Q: An exposed tryptophan sits just ahead of a cysteine-proline-proline-cysteine motif in the target, a bacterial TlpA family protein disulfide reductase. The binder is a helical minibinder of 75 residues.

Target sequence: MSRPAAALGLSVLLLACTQQPLATSGELAPAFELERLRGGHVALADLRGKTVLLDFWATWCPPCVIEIPELNALYETERPAGLELLAISVDEGEPEELARWAEEHGIRYPVLLGTTDLAREYGAYQFPFHVLISPDGHVLERLTPGFHDREELRELLERHRKG

Starting binder: SELRARMEEIARGAESRNAWRVYQELVEFIDENFDDLDDAERAIREMLEEFTDDRQKAILKSLLWQVEQRKREQQ

Structure prediction before any mutation:
């Protein structure tokens, strides 16, 4: 006498479709080659071997302007340790006007001429927006949009220094 | 003036405090205490001439821009 009661075991294991946990960033960073404010070009691909911090910003962004002294301080302490800090402007207009503005505001780190479209490729929806990129060109972390001081930015670097 | 002196005290606190929070306090202070944005602009410009600290000056420059935008919007 065979009992046909074996049909009830099917439904629960279909939830073993692994939704991979939301991966921490590990995707290849979007490529770029951008004009440097004071001449020349910087391609992300040429920065292999360096940790890269991108700062997407604009002159019309108050928290971006307030962050300039913090980025200056970070750049001076971390550049010797191998950090490449790149401030990618989404400003529209004459490069010479931006250069004069940057000098007047005391920016001491590299500034690149970017676009809003590039910022969006990196996930920017509000400025300032920070992206940390590994020496092998992968996104390590995106900070929440907005102002971050030098201590917060150092903590970002420290989280990834050995990993 | 008394209002300028209060703004100066707030802005000088940025040495030991989060600069973005100090900026926000100054915006609120202007909103609560200045009826004439020309007076606020003048106070900020006078402080920029006197201040030497980069964090404080960055706050004041951003505050000046905010006041200038508000004046344009009043038209």
């Amino acid at each position: 006498m065979s009992r046909p009661a074996a049909a009830l075991g099917l439904s629960v294991l279909l939830l073993a479709c692994t939704q991979q946990p939301l991966a921490t960033s590990g995707e290849l960073a979007p490529a770029f080659e951008l004009e440097r404010l004071r001449g020349g070009h910087v391609a992300l691909a040429d920065l292999r071997g360096k940790t890269v911090l991108l700062d997407f910003w604009a002159t019309w962004c108050p928290p971006c302007v307030i962050e300039i002294p913090e980025l200056n301080a970070l750049y001076e302490t971390e550049r010797p340790a191998g950090l490449e800090l790149l401030a990618i402007s989404v400003d529209e207009g004459e490069p010479e006007e931006l250069a004069r503005w940057a000098e007047e505001h005391g920016i001491r780190y590299p500034v690149l001429l970017g676009t809003t479209d590039l910022a969006r490729e990196y996930g920017a929806y509000q400025f300032p927006f920070h992206v940390l990129i590994s020496p092998d060109g992968h996104v390590l972390e995106r900070l929440t949009p907005g102002f971050h001081d030098r201590e917060e930015l150092r903590e970002l670097l420290e989280r990834h220094r050995k990993g | 003036s008394e209002l300028r002196a209060r703004m100066e005290e707030i802005a000088r606190g940025a040495e030991s405090r989060n600069a973005w929070r100090v900026y926000q306090e100054l915006v609120e202070f202007i909103d609560e205490n200045f009826d004439d944005l020309d007076d606020a602009e003048r106070a900020i410009r006078e402080m920029l001439e006197e201040f030497t600290d980069d964090r404080q000056k960055a706050i004041l420059k951003s505050l000046l821009w905010q006041v200038e935008q508000r004046k344009r919007e009043q038209q």

How do the two meet?

A: The structures and outcomes here all come from prediction, and none is measured. That tryptophan, target W60, adjoins a hydrophobic stretch of P62, P63, V65, I66 and P69, with F147 nearby. Around it lie the polar target residues E70, E104, H105, R108, D149 and R150. The binder presents A19, W20 and Y23 from its second helix, and D54, R55, A58, I59, K61, S62 and W65 from its fourth.

Q: What happens when the binder takes N18D and A58G?

A: The design is predicted to be strongly deleterious. Binder position 18, in a loop, has no lasting contact either way. A58 rests against target P69, whereas glycine only grazes V65 and I66. Losing the methyl group may cost both packing and helix stability, though the two changes cannot be separated.

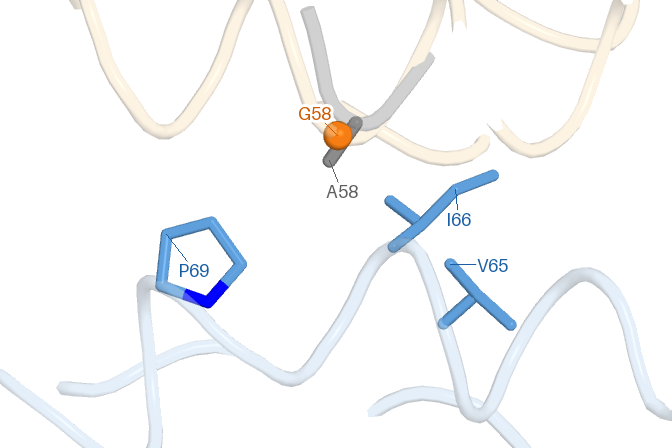
Binder A58G beside target V65, I66 and P69, with the old side chain gray, the new one orange and target residues blue. Here and below, any dashes link polar atoms that lie close in one sampled model; some don't hold up in repeat predictions, and the text doesn't count them.

Q: And K61N with S62W?

A: That pair is computed to be highly unfavorable. In the starting design, binder K61 hydrogen-bonds to the backbone of target E104, while binder S62 bonds to the backbone of target P62 and lies against P62 and I66. The variant has no reliable placement, plausibly because tryptophan is too large for the serine's space.

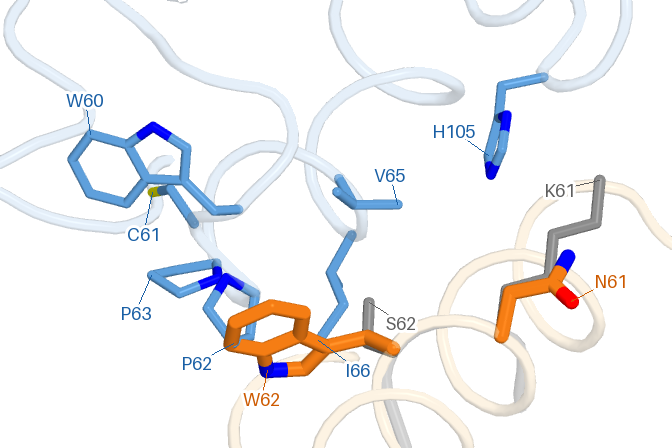
S62W and K61N overlaid on the earlier pose, with target W60 through P63, V65, I66 and H105.

Q: How do A19P and Y23F fare?

A: They are predicted to be beneficial, and this design becomes the current lead. The partners stay the same: binder 19 meets target F147, and binder 23 meets P62 and I66. Proline may steady the start of the second helix, and phenylalanine may suit a nonpolar surface better without the hydroxyl, but neither change is tested alone.

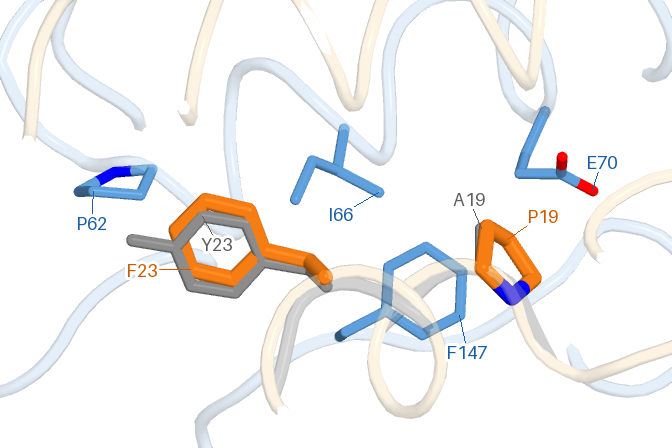
Y23F and A19P with target P62, I66, E70 and F147.

Q: What about G13T and D31A?

A: The prediction is strongly deleterious, with no dependable complex. Neither G13 in the binder's first helix nor D31 in its second has a steady hold on the target, so contacts do not explain this. An effect on the binder's own fold is possible.

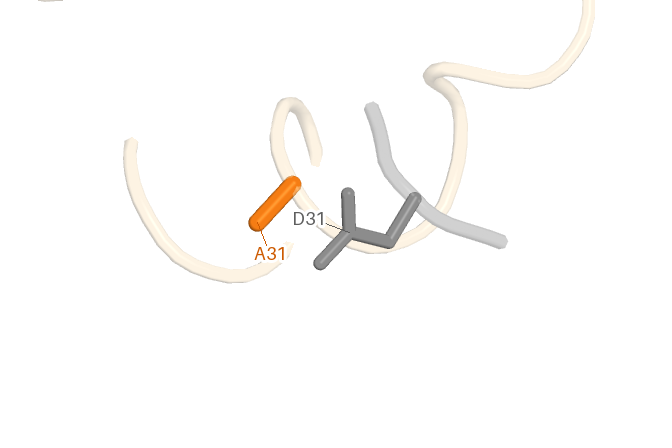
D31A overlaid on the earlier pose, with no target residue close enough to draw.

Q: Suppose the binder gets P19V and F23L.

A: Against the current lead, this is computed to be very unfavorable. V19 keeps target F147 and reaches I66, but L23 holds only I66, losing the ring's contact with P62. Binder S62 shifts from I66 to V65, and binder Q66 now meets target P62. Leucine may cover this surface less well than a flat ring.

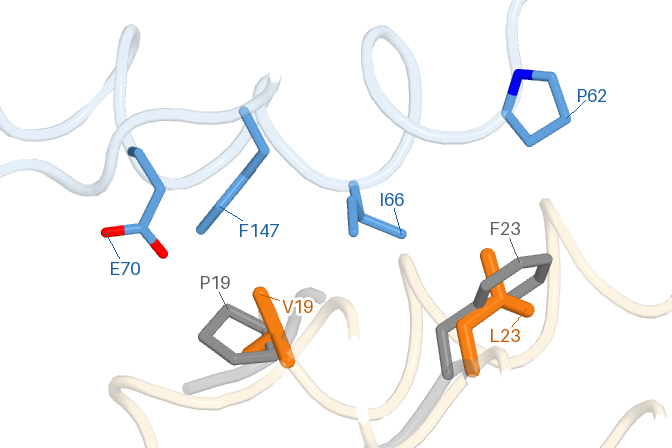
P19V and F23L near target P62, I66, E70 and F147.

Q: What follows from R55F and S62I?

A: A strongly deleterious effect is predicted. Binder R55 forms a salt bridge with target E70, despite the like charge of R150 nearby, and phenylalanine cannot replace it. Isoleucine also adds branched bulk where S62 sits against target P62 and I66. Either could explain why the complex becomes uncertain.

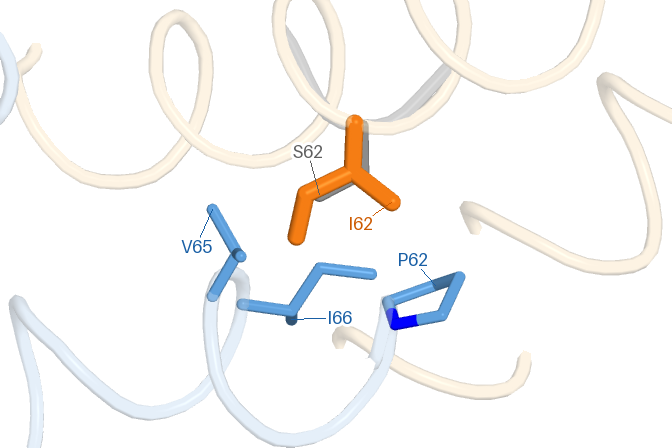
S62I superimposed on the earlier pose beside target P62, V65 and I66.

Q: And W20V together with D54W?

A: These are computed to be markedly unfavorable. Binder W20 spans target P62, P63, I66 and F147, and the smaller valine no longer reaches P62. W54 lies against P69 just as aspartate does, and binder A58 picks up I66. The reduced cover at position 20 is a plausible cause, though the large tryptophan at 54 may contribute.

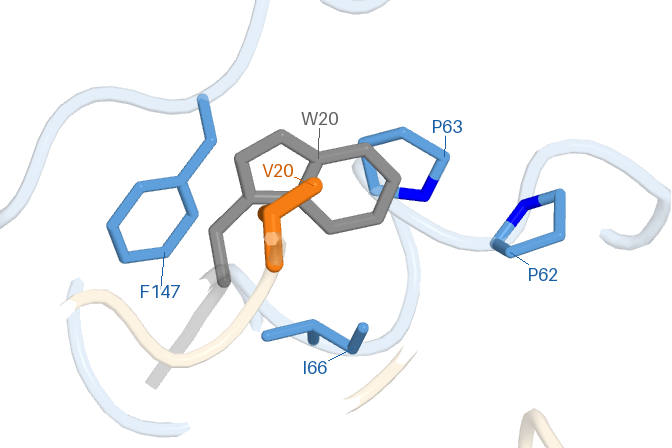
W20V with target P62, P63, I66 and F147.

Q: Where do R55W and W65Y leave the design?

A: They are predicted to be severely deleterious. The salt bridge to target E70 is no longer possible, and a smaller, more polar ring replaces the binder tryptophan that rests on target W60 and P62. With no credible pose, the loss cannot be assigned to either.

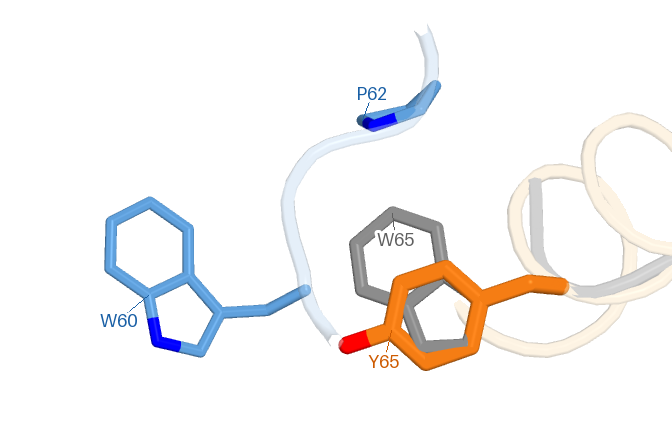
W65Y overlaid on the earlier pose, next to target W60 and P62.

Q: What do K61W and S62A do?

A: The pair is computed to be favorable and joins P19 and F23 in the current lead. Binder W61 gives up lysine's backbone hydrogen bond and lies against target E104 and H105. Binder A62 keeps P62 and I66 and adds V65, while A58 gains I66. A broad ring at the edge and a small nonpolar residue in the middle may let the helix seat more closely, though their shares are unknown.

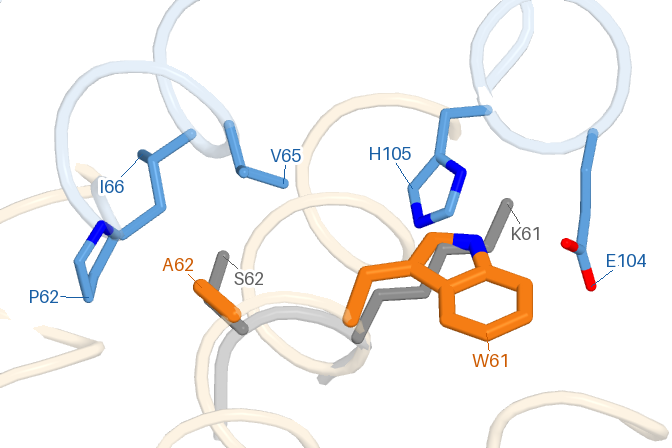
S62A and K61W with target P62, V65, I66, E104 and H105.

Q: How about F29Y and R72K?

A: They are predicted to be neutral, and the current lead stays. Both are conservative changes, in the binder's second and fourth helices, and neither position engages the target before or after.

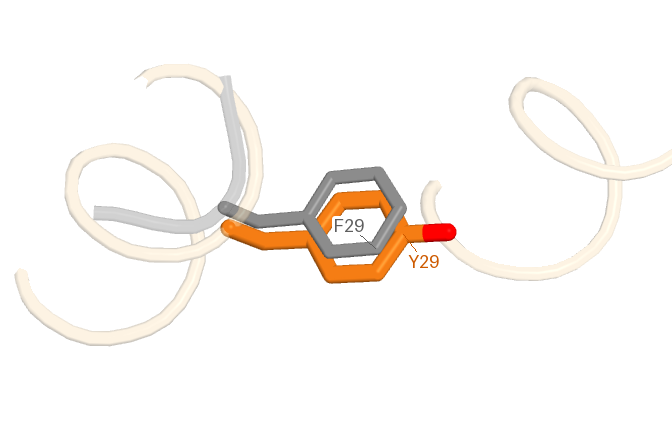
F29Y, with no target residue near enough to be drawn.

Q: What is the effect of W20Y with K57R?

A: This design is computed to be about level with the current lead and is not carried forward. Binder Y20 keeps target P63, I66 and F147 but loses P62, and binder I59 loses I66. Position 57 stays off the target. Valine at 20 keeps the same partners in a much poorer design, so aromatic area may matter more than reaching P62, unless D54W explains that difference.

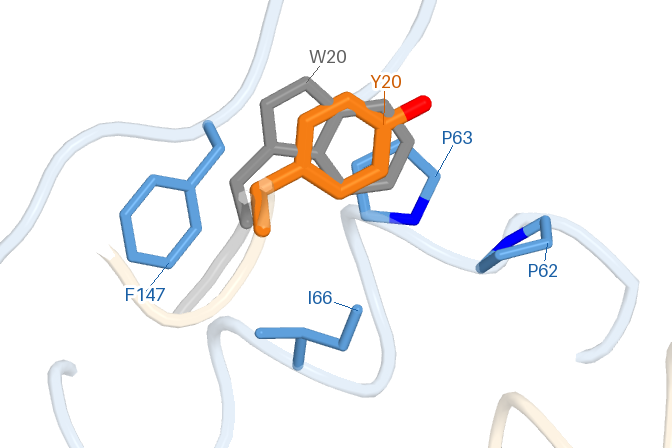
W20Y beside target P62, P63, I66 and F147.

Q: And F23D with A58V?

A: The changes are predicted to be strongly deleterious, leaving no trustworthy pose. Aspartate puts a charge where binder F23 covers target P62 and I66, and burying an unpaired charge is costly. Valine may also crowd the space A58 fills against I66 and P69.

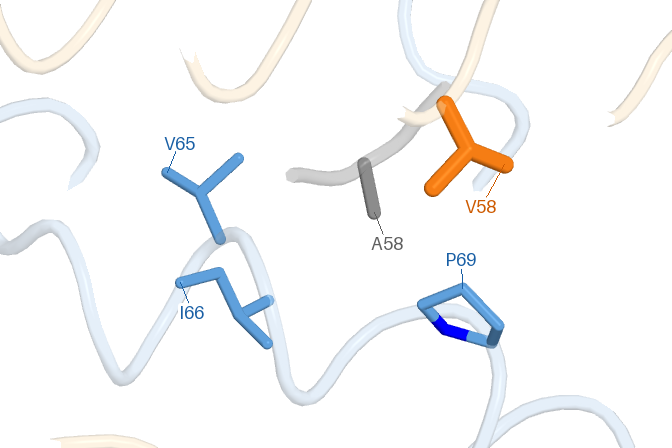
A58V overlaid on the earlier pose, with target V65, I66 and P69.

Q: What comes of A62Q and W65F?

A: A very unfavorable result is computed, with the binder's placement uncertain. Glutamine is long and polar for the spot where binder A62 meets target P62, V65 and I66. Phenylalanine offers target W60 and P62 less surface than tryptophan does. Both could contribute.

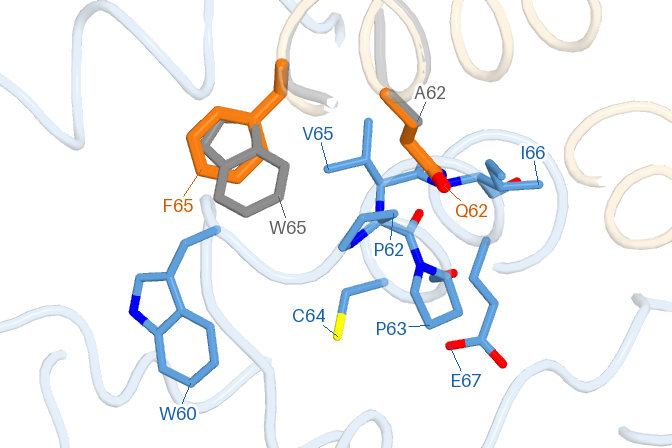
W65F and A62Q superimposed on the earlier pose, with target W60 and P62 through E67.

Q: Consider R55N and A62S.

A: Their predicted effect is strongly deleterious. Binder N55 trades the salt bridge for a hydrogen bond to target E70 and touches P69. Serine at 62 recovers its bond to the backbone of target P62 but loses V65. The new hydrogen bonds apparently do not make up for the charge pair and nonpolar packing.

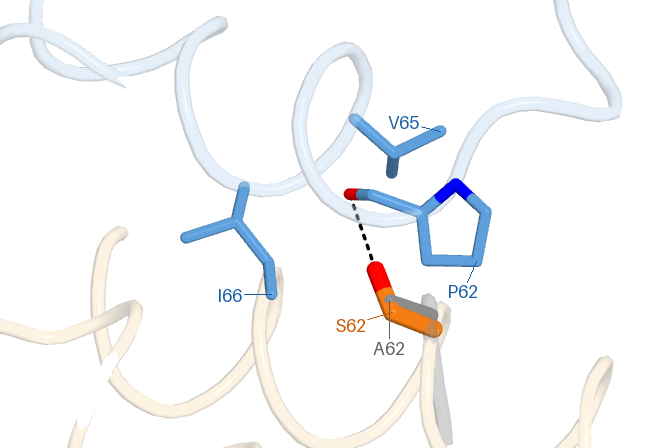
A62S near target P62, V65 and I66.

Q: What about E8Q and E73A?

A: These are predicted to be neutral, so the current lead is kept. They remove negative charges from the binder's first and fourth helices, at positions with no lasting target contact in either design.

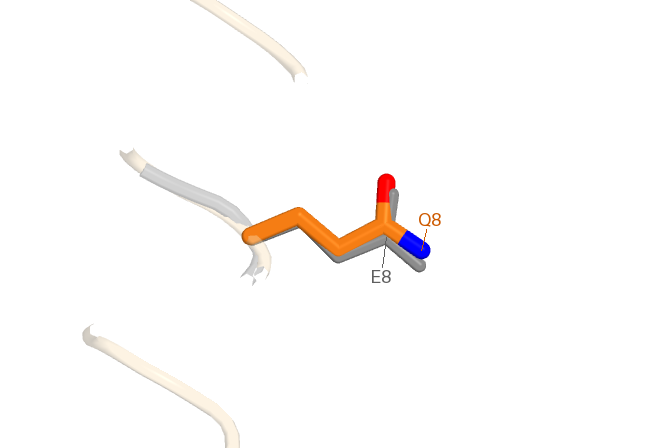
E8Q, with no target residue within drawing range.

Q: How does the design respond to R55Q and A62T?

A: The response is computed to be highly unfavorable. Binder Q55 loses the salt bridge to E70, instead bonding to the backbone of target I66 and touching P69. T62 keeps P62 and I66 but not V65. Binder A58 also loses I66 and W61 loses E104, suggesting that the fourth helix sits less snugly.

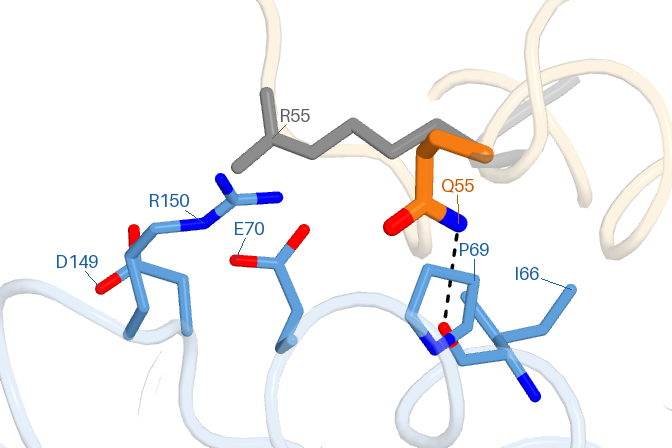
R55Q with target I66, P69, E70, D149 and R150.

Q: And W20K with I59D?

A: Together they are predicted to be severely deleterious, and no convincing complex emerges. Binder W20 and I59 both lie against target I66, with W20 also covering P62, P63 and F147. Charged replacements probably pay for shedding water there without finding a partner.

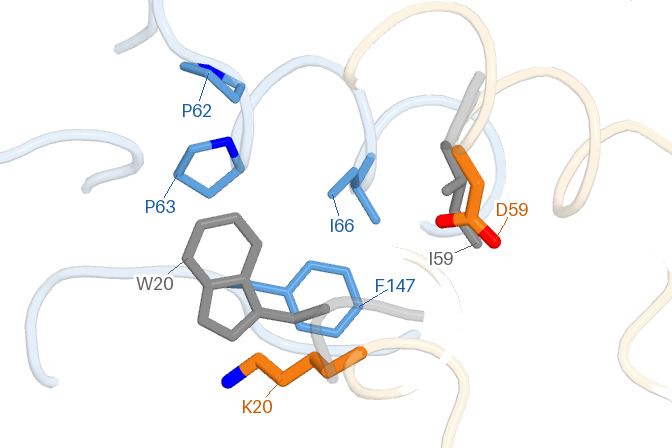
W20K and I59D overlaid on the earlier pose, with target P62, P63, I66 and F147.

Q: What happens with P19L and F23L?

A: This is computed to be unfavorable, though less so than the other losses. Binder L19 keeps target F147 but swaps I66 for E70, and L23 only brushes P62 and I66. Binder W20 loses F147, D54 loses P69 and A62 loses I66, while R55 gains P69 and Q66 gains P62. The interface seems to shift, and again leucine looks a poor substitute for the ring.

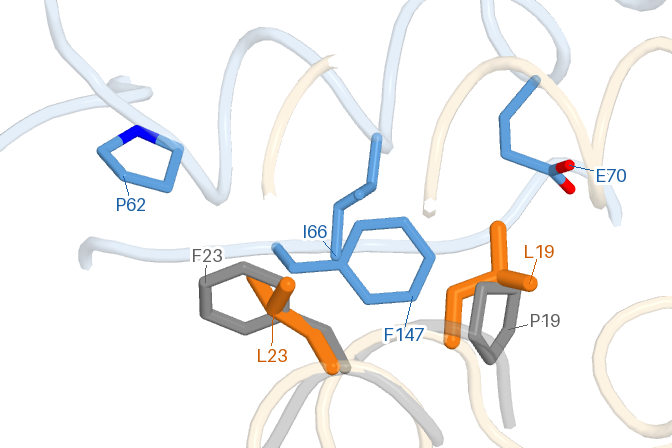
P19L and F23L beside target P62, I66, E70 and F147.

Q: And P19L paired with A62F?

A: That design is predicted to be strongly deleterious and has no reliable pose. Binder P19 normally meets target I66 and F147, and A62 fits against P62, V65 and I66. Since L19 still allows a pose when paired with L23, the bulk of phenylalanine at 62 is the likelier cause.

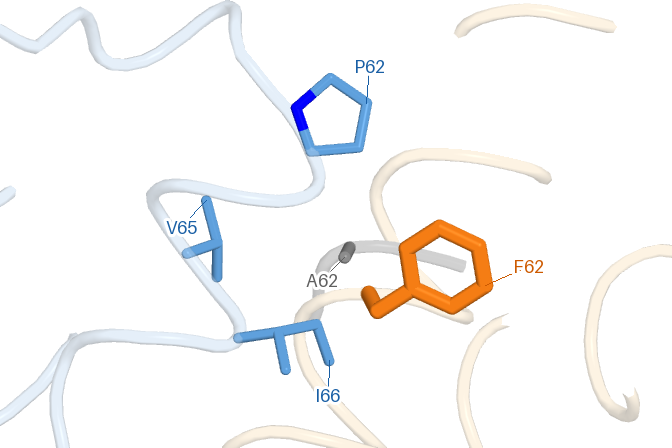
A62F superimposed on the earlier pose, with target P62, V65 and I66.

Q: Which design comes out best overall?

A: The one carrying A19P, Y23F, K61W and S62A. It is computed to be far more favorable than the start, with a confidently predicted interface.

Final binder: SELRARMEEIARGAESRNPWRVFQELVEFIDENFDDLDDAERAIREMLEEFTDDRQKAILWALLWQVEQRKREQQ

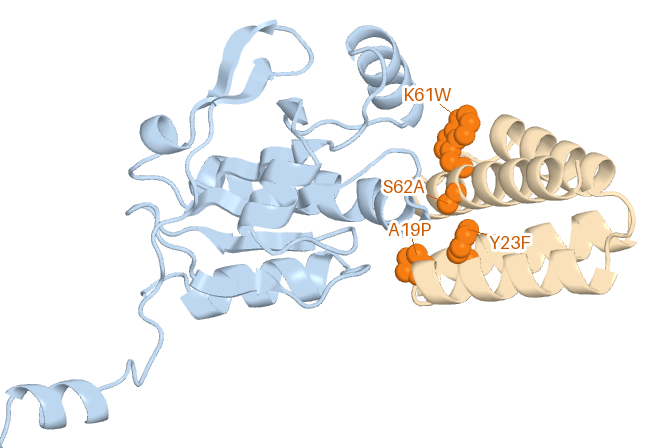
The whole final complex, with the target pale blue, the binder pale orange and side chains that differ from the start as orange spheres.

Q: What does this target want from a binder?

A: The predictions favor close nonpolar cover of target P62 and I66 and their neighbors. On the binder's second helix, that means proline at 19 against F147, a large aromatic at 20, either tryptophan or tyrosine, and phenylalanine at 23. On the fourth, they favor alanine at 58 and 62, isoleucine at 59 against I66, tryptophan at 61 over E104 and H105, and tryptophan at 65 against W60 and P62. Arginine at 55 supplies the salt bridge to E70, and every design replacing it is predicted to fare much worse.

They disfavor anything larger than alanine at 62, glycine or valine at 58, leucine at 23, and charges at 20, 23 or 59. Changes away from the interface can be neutral, but are not always harmless. Because all changes come in pairs, each preference for a single position remains an inference.